Recognition of a Vibrio DUF3024 protein by a helical minibinder

The target, a DUF3024 domain-containing protein from Vibrio sp. 10N.286.49.B3: MMITNIRHNRLMKLADDLCINRNQNHPVELGKSLFEPYPEGVEFLKAHYLLDSVHSEYTKPIARLVHDIVDETWLLWFVDEKEEWVVYPYLNQPASLEVLLTEIKYDPQGLIWG

The starting binder, of 93 residues: LRRFFRILRRTARHLMRVYERERARFRALGPGDAETRAHNARLARSVASTFIDDMAHFARRMGIPGERYLARARRLFRRLGLRDAFDQFFREN

Modelled complex:
């Protein structure tokens, strides 16, 4: 089931603020933070900009926040070293959106943005 | 395969220039030694991760399987002086 319109709009605003904040203090050569809607949540992506003109820009999905409607909590997924989507090991139980967004914003383990 | 490694060397030189620029910028802000070490570690990890992603992207686009380039790419990483951040990647691959 889709997140309600109010929850969806708030989530997109929070994701946008997170990406803007990260991009302000991060050199574009090391990737730009982006987000896109995802079923029951949001997906974060790292956009790579190739300096020399003949190479196309590409993006890599790196995290997903997914809502659990039963408990009204959130779960964070990331891409492991095998390129598989798995639950983030340092917050592997449902948590509040604020806790998970803080983990994504600061990436203290270096597992999300690199 | 010669074109692939030419691209990697250009990418590595560019990313190392970014590393040195950002390291110098942070040092100029006047933080303490512990803050500087933490920043430089995060920066090195970001550079290594970005390079690894670019390497994988170009290898896929050019149809080059890992067994044909990873050993040589590992030697390139060691020469860049970011050994600690890169060694974890190559141990896992």
């Amino acid at each position: 089931m889709m997140i309600t319109n109010i929850r969806h709009n708030r989530l997109m605003k929070l994701a946008d603020d997170l990406c803007i904040n990260r991009n302000q203090n991060h050199p574009v050569e090391l990737g730009k933070s982006l987000f896109e809607p995802y079923p029951e949540g949001v997906e974060f992506l790292k956009a790579h900009y190739l300096l020399d003109s003949v190479h196309s820009e590409y993006t890599k999905p790196i995290a997903r926040l997914v809502h659990d409607i039963v408990d009204e909590t959130w779960l964070l997924w990331f891409v492991d070293e095998k390129e598989e989507w798995v639950v983030y090991p340092y917050l592997n139980q449902p948590a509040s959106l604020e806790v998970l967004l803080t983990e994504i914003k600061y990436d203290p383990q270096g597992l999300i943005w690199g | 395969l010669r074109r692939f490694f030419r691209i990697l060397r250009r990418t590595a030189r560019h990313l190392m220039r970014v590393y040195e620029r950002e390291r110098a910028r942070f040092r100029a802000l006047g933080p303490g030694d512990a803050e500087t070490r933490a920043h430089n570690a995060r920066l090195a990890r970001s550079v290594a991760s970005t390079f690894i992603d670019d390497m994988a992207h170009f290898a896929r686009r050019m149809g080059i399987p890992g067994e044909r380039y990873l050993a040589r790419a590992r030697r390139l990483f060691r020469r860049l002086g970011l050994r600690d951040a890169f060694d974890q990647f190559f141990r896992e691959n």

The site spanned strands and loops. The binder's first helix lay against target loops bearing Pro27, Glu29, Leu30, Leu51 and Asp52. Its second helix crossed the strands, where the target presented Lys46, His48, Tyr58 and Lys60, with acidic Glu83 nearby. All structures and outcomes described here were predicted by computation, and none was measured. Each variant was built on the best binder so far, the incumbent, and compared with it.

The first variant combined p.Arg10Lys, p.Asp54Ser and p.Arg60Ser, and ranked worse. The binder lost salt bridges from Arg10 to target Asp52 and from Arg60 to target Glu83. Its Ser54 kept a backbone hydrogen bond to target Tyr58 but lacked the aspartate's side-chain bonds to target His48 and Tyr58. Any of these losses could have contributed.

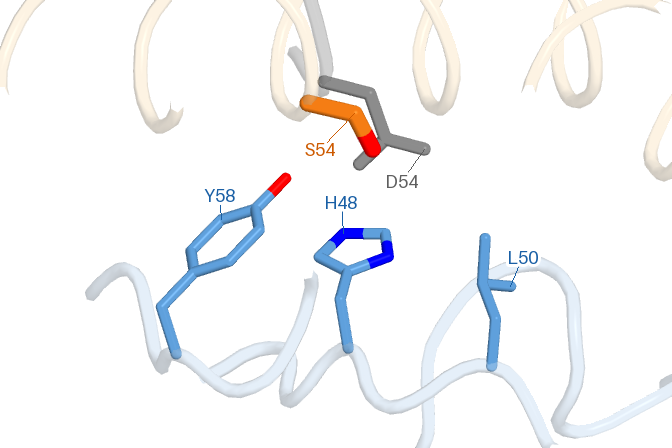
The p.Asp54Ser substitution, old side chain gray and new orange, with target His48, Leu50 and Tyr58 in blue. These views use one predicted model apiece and draw its polar contacts as dashes; some don't hold up in repeat predictions, and the text doesn't count them.

With p.His14Tyr, p.Asp53Glu and p.Phe58Leu, the rank was essentially unchanged. Binder Tyr14 reached target Glu29, and the longer acid at 53 paired with target Lys46 as well as Lys60. Binder Leu58, however, gave up the phenylalanine's packing against target Leu50 and His55. Gains and losses may have cancelled.

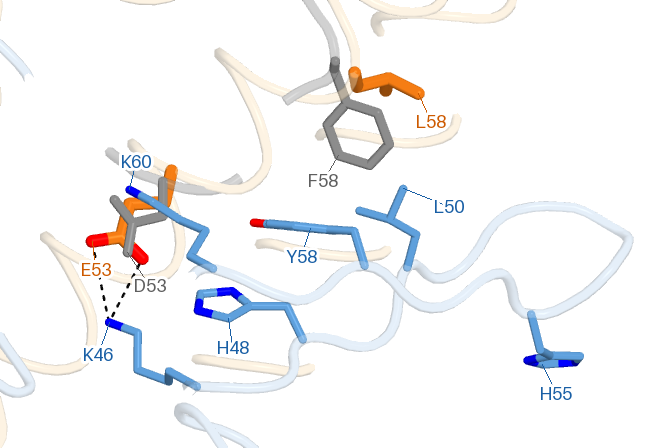
The p.Asp53Glu and p.Phe58Leu substitutions with target Lys46, Leu50, His55 and Lys60.

The pair p.His14Arg and p.Ala56Arg ranked better and became the incumbent. In the first helix, Arg14 rested on target Leu51 as histidine had. In the second, Arg56 reached where alanine could not, forming a salt bridge with target Glu83 and a hydrogen bond to the backbone of target Glu81. This pairing plausibly explained the gain, although neither substitution was tested alone.

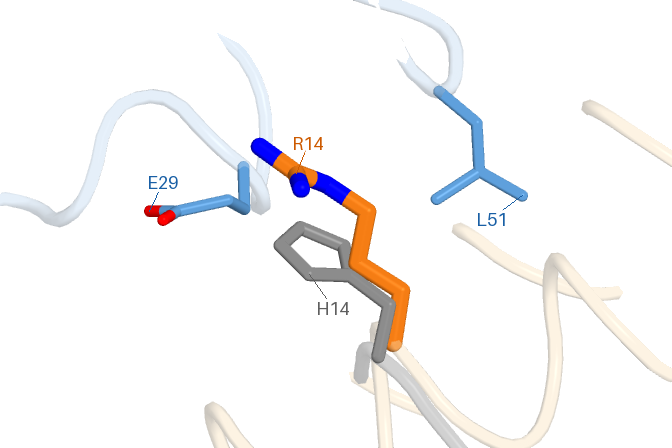
The p.His14Arg substitution with target Glu29 and Leu51.

Introducing p.Phe58Tyr and p.Asp87Tyr left the rank about level, and neither was retained. The ring at binder position 58 lay against target Leu50 with or without a hydroxyl, while position 87, in the fourth helix, made no lasting contact in either form.

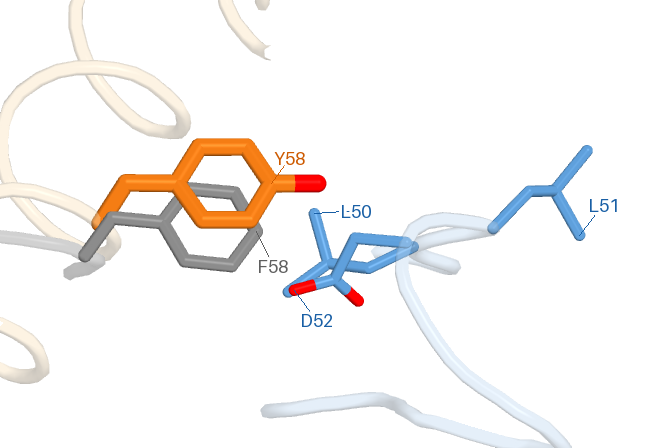
The p.Phe58Tyr substitution beside target Leu50, Leu51 and Asp52.

A variant carrying p.Arg10Phe, p.Asp54Leu and p.His57Leu ranked worse. Binder Phe10 found no partner, and Leu57 preserved the packing on target Tyr58. Binder Leu54 touched target His48 but could not supply the aspartate's hydrogen bonds. Polar links from the binder's Thr50, Asp53 and Arg60 also broke, suggesting a wider disturbance of the second helix.

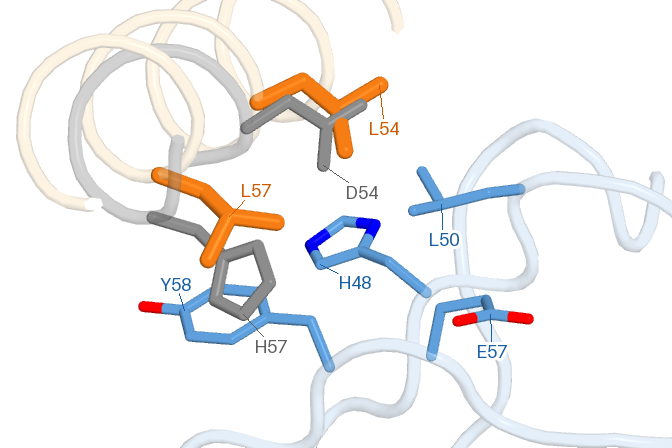
The p.Asp54Leu and p.His57Leu substitutions with target His48 and Tyr58.

The combination of p.Arg21Met, p.Ser46Pro and p.Arg61Gln also ranked worse. Removing the arginines abolished salt bridges to target Glu29 and Glu57, respectively. Binder Pro46 gained contact with target Gly114, but proline tends to strain a helix, so either lost charge pairing or backbone distortion could have been responsible.

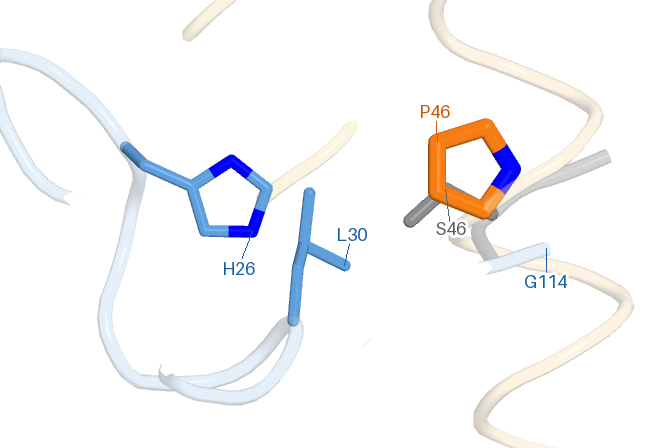
The p.Ser46Pro substitution near target His26, Leu30 and Gly114.

Together, p.Arg45Ser and p.Asp53Tyr ranked far worse. Binder Ser45 no longer reached target Gly114. The tyrosine at 53 still leaned on target Lys60 but had no charge to pair with it, and the hydrogen bond to target His48 disappeared. A bulky neutral ring seemed poorly suited to this basic patch.

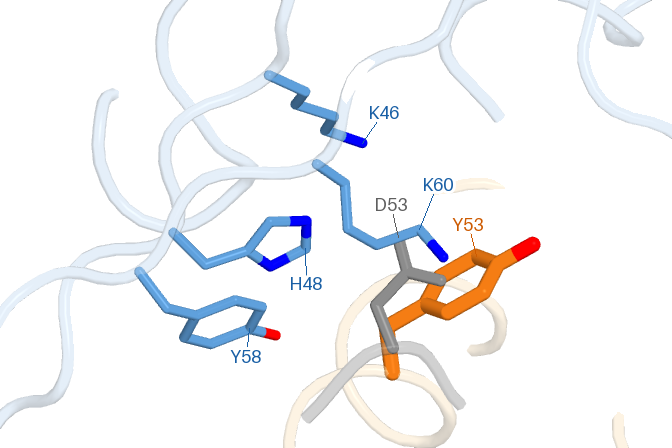
The p.Asp53Tyr substitution among target Lys46, His48, Tyr58 and Lys60.

The substitutions p.Arg10Gln and p.Ser46Thr made no appreciable difference to the rank. The incumbent's Arg10 only grazed target Leu51, so glutamine sacrificed little. Binder Thr46 added packing against target Leu30 and a hydrogen bond to the backbone of target Gly114, without evident benefit.

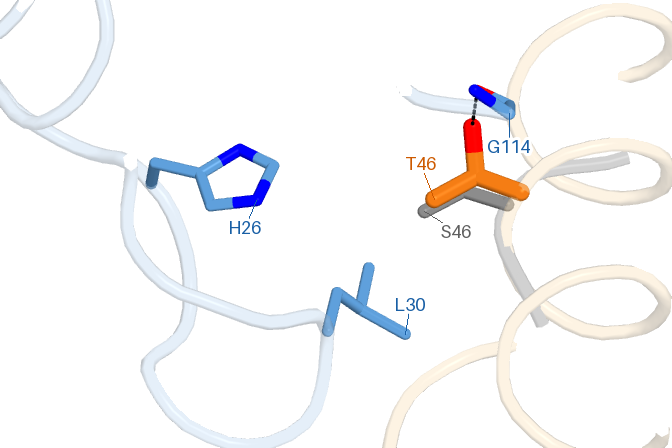
The p.Ser46Thr substitution near target His26, Leu30 and Gly114.

Next came p.Thr50Val with p.Leu80Arg, which ranked about even with the incumbent. Binder position 50 exchanged a hydrogen bond to target Lys46 for nonpolar contact with target Leu30, apparently a fair trade between side chains of similar size. Position 80, in a binder loop, stayed out of the interface.

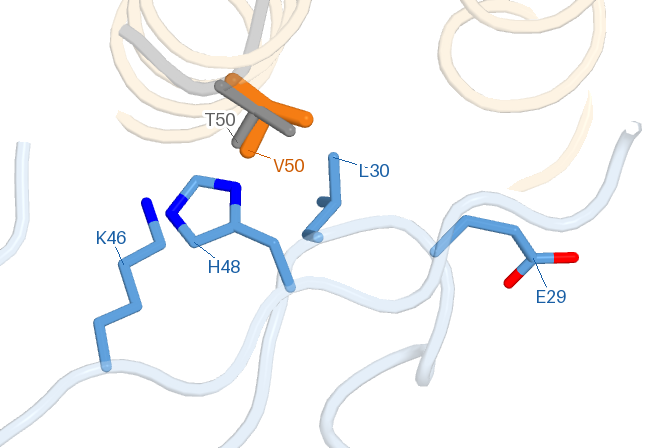
The p.Thr50Val substitution with target Leu30, Lys46 and His48.

When p.Asp53Gln was joined to p.Arg60Ala, the design ranked worse. Binder Gln53 formed hydrogen bonds with target Lys46 and His48, but the salt bridge to target Lys60 was gone, as was the bridge from binder position 60 to target Glu83. Neutral hydrogen bonding apparently did not make up for the missing ion pairs.

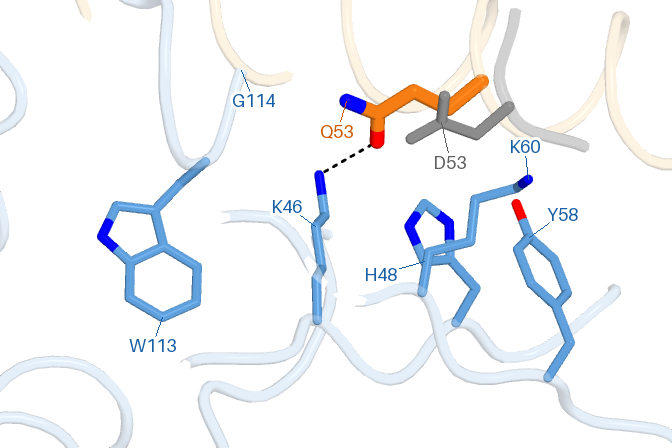
The p.Asp53Gln substitution among target Lys46, His48, Tyr58 and Lys60.

The variant with p.Arg45Leu and p.Ser46Asp ranked worse. Binder Leu45 lost the arginine's contact with target Gly114, and Asp46, like serine, merely brushed the surface. Hydrogen bonds from binder Thr50 and Asp54 to target Lys46 and His48 also vanished. Because Gly114 ended the target chain, a more negative binder surface may have been unwelcome near its carboxylate.

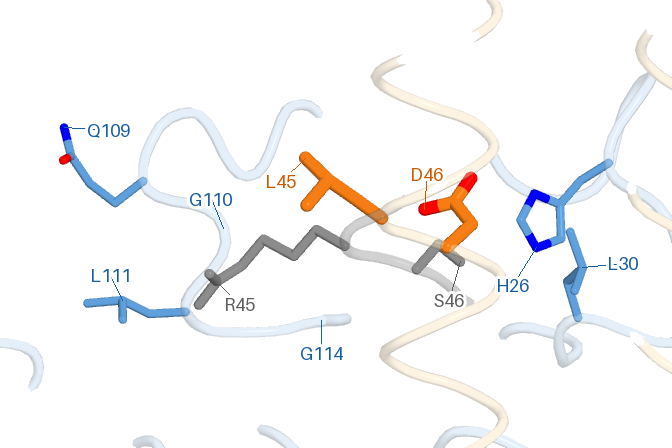
The p.Ser46Asp and p.Arg45Leu substitutions with target His26, Leu30 and Gly114.

Pairing p.Val18Trp with p.Asp53Glu produced a design that ranked far worse. Binder Glu53 kept the salt bridge to target Lys60 but not the hydrogen bonds to target His48 and Tyr58. Binder Trp18 still met target Pro27 and Leu30, yet both it and binder Arg21 lost hold of target Glu29. Since Glu53 had been tolerated in other company, crowding by tryptophan was the likelier, though unproven, cause.

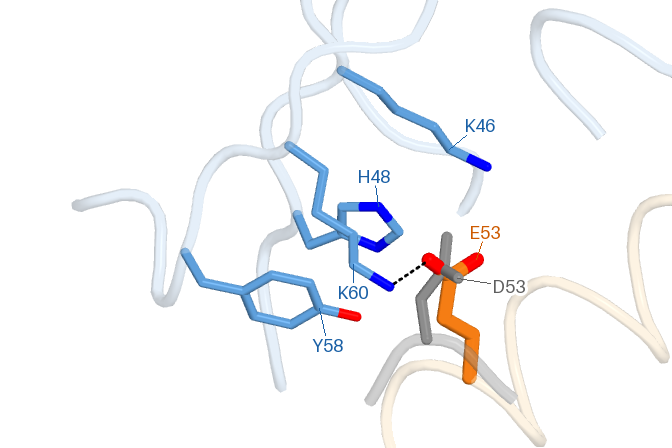
The p.Asp53Glu substitution among target Lys46, His48, Tyr58 and Lys60.

With p.Asp54Pro and p.Arg56Leu, the binder again ranked far worse. Its Pro54 touched target His48 and Tyr58 without hydrogen bonding to them, and its Leu56 abandoned target Glu81 and Glu83. Contacts shifted along the second helix, consistent with distortion by proline on top of the lost salt bridge.

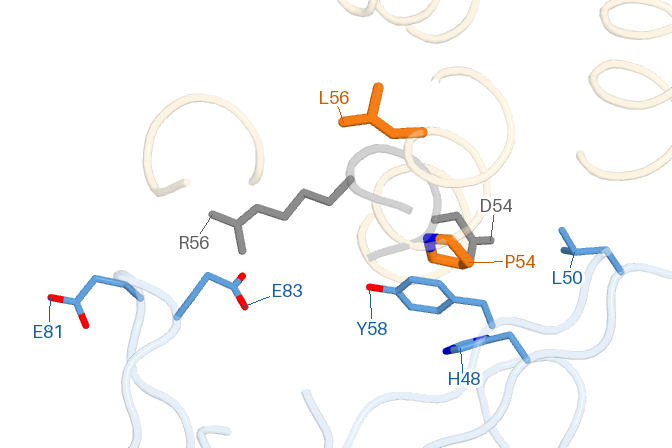
The p.Asp54Pro and p.Arg56Leu substitutions with target His48, Tyr58, Glu81 and Glu83.

The pair p.Asp54Gly and p.Phe58Tyr ranked worse. The binder's new tyrosine formed a hydrogen bond to target Glu57, while its glycine retained only the backbone bond to target Tyr58. As the tyrosine had appeared earlier without penalty, removal of the aspartate side chain probably carried the cost in this setting.

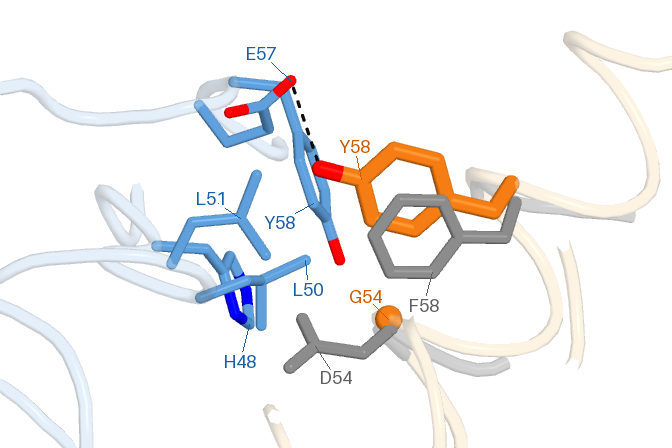
The p.Asp54Gly and p.Phe58Tyr substitutions with target His48, Glu57 and Tyr58.

A variant combining p.Thr11Ile with the same p.Asp54Gly and p.Phe58Tyr ranked better, and all three passed into the incumbent. It differed from the preceding variant only at position 11, which isolated isoleucine as the decisive change. Where threonine had made no stable contact, binder Ile11 settled against target Leu50 and Leu51, a natural hydrophobic match. Binder Arg14 gained hydrogen bonds to the same loop, and binder Tyr58 bonded to target Glu57. Gly54 of the binder hardly met the target, and whether it helped by making room remained unknown.

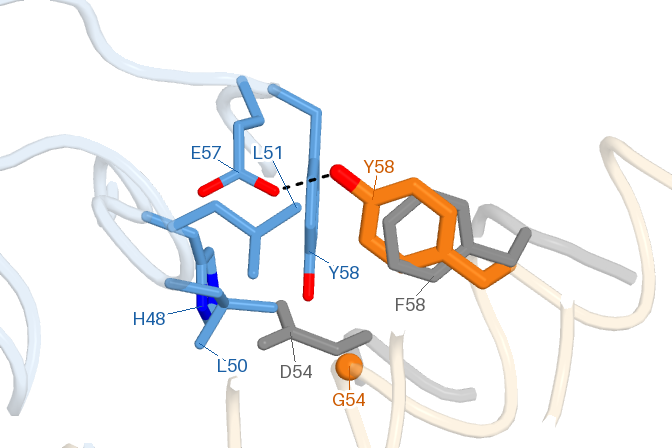
The p.Asp54Gly and p.Phe58Tyr substitutions with target Leu50, Leu51, Glu57 and Tyr58.

The set p.Thr50Phe, p.Asp53Tyr and p.His57Leu ranked far worse. The binder could not be placed reliably on the target, so no new contacts could be read. In the incumbent, Asp53 had engaged target His48, Tyr58 and Lys60. Losing that acid while putting large rings on neighboring helical turns may have prevented the second helix from seating.

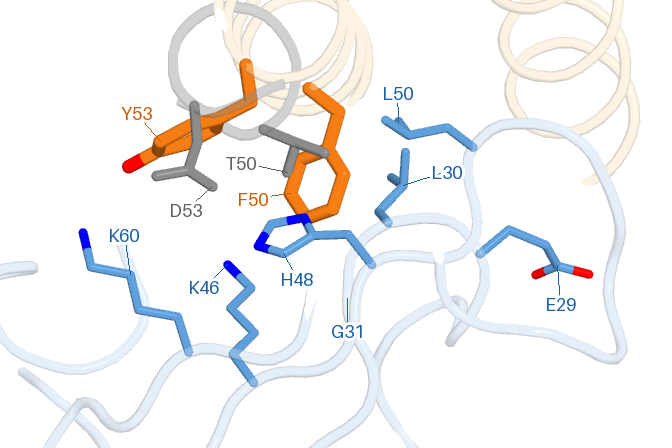
The p.Thr50Phe and p.Asp53Tyr substitutions with target Leu30, Lys46, His48 and Lys60.

A design bearing p.Arg14Met, p.Arg56Lys and p.Tyr58Phe ranked worse. Binder Met14 offered packing but none of the arginine's polar links to the target: the salt bridge to Glu29 and hydrogen bonds to Ser53 and the backbone of Tyr49 and Leu50. Binder Phe58 lacked the hydroxyl that had bonded to target Glu57. Position 56 only skimmed target Glu83 before and after, making the other substitutions the more probable causes.

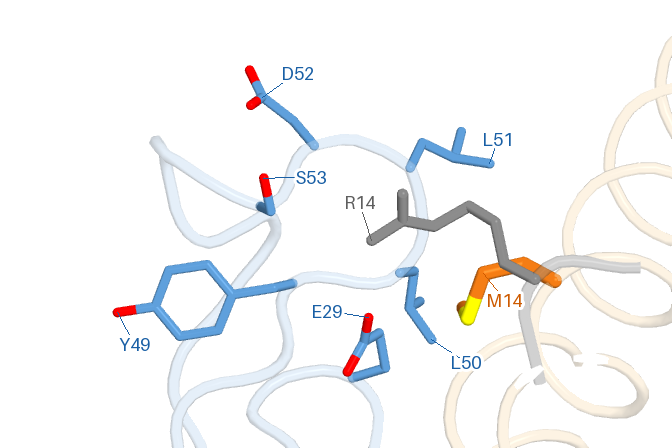
The p.Arg14Met substitution with target Glu29, Tyr49, Leu50 and Ser53.

The substitutions p.Ala41Glu and p.Tyr69Glu ranked better and were kept. These positions, in the second and third helices, had no persistent contact with the target before or after. Binder Arg56 regained its salt bridge with target Glu83, but the contacts did not reveal how the glutamates brought about the improvement.

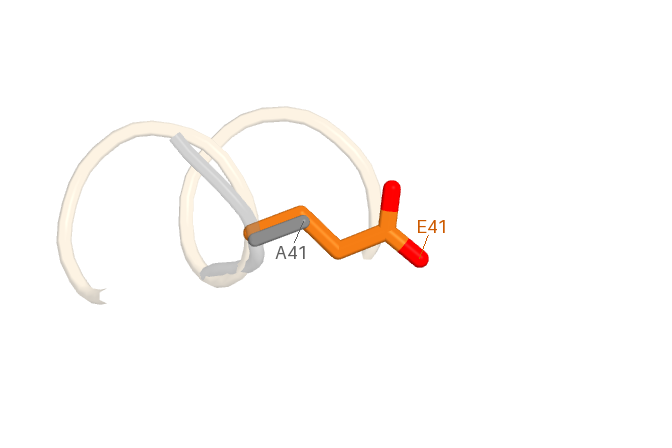
The p.Ala41Glu substitution, with no target residue near enough to be drawn.

That variant was the best overall. It ranked far better than the starting binder, and its interface was predicted with confidence. It carried p.Thr11Ile, p.His14Arg, p.Ala41Glu, p.Asp54Gly, p.Ala56Arg, p.Phe58Tyr and p.Tyr69Glu.

Its sequence: LRRFFRILRRIARRLMRVYERERARFRALGPGDAETRAHNERLARSVASTFIDGMRHYARRMGIPGERELARARRLFRRLGLRDAFDQFFREN

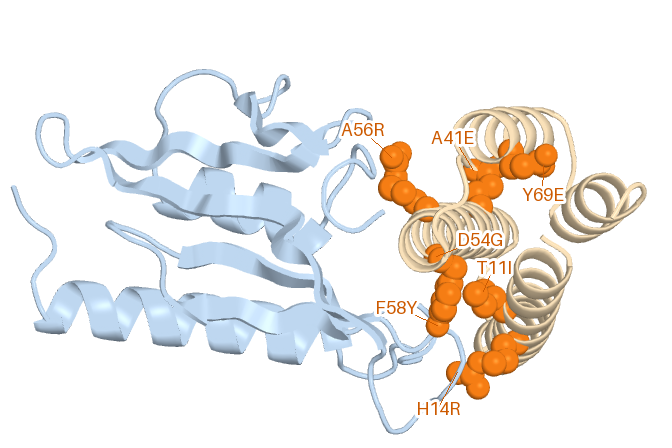
The final complex, with the target pale blue, the binder pale orange and side chains that differ from the start as orange spheres.

On the binder's first helix, the predictions favored hydrophobic packing flanked by arginines. The clearest case was Ile11 against target Leu50 and Leu51. Alongside it, the best design used Arg14 to hydrogen bond with that loop, a compact Val18 against target Pro27 and Leu30, and Arg21 opposite target Glu29.

On the second helix, they favored complementary charges and hydrogen bonds: an acid at binder position 53 facing target His48 and Lys60, arginines at 56 and 60 facing target Glu83, and, in the company of Ile11 and Gly54, a tyrosine at 58 reaching target Glu57. Binder Asp54 was replaced without a net loss only when Ile11 was present. Although the evidence came from combined substitutions, the predictions argued against neutral residues at binder position 53, large rings at 18 or 50, proline in the second helix, and removal of the arginines that met the target's glutamates or its chain end.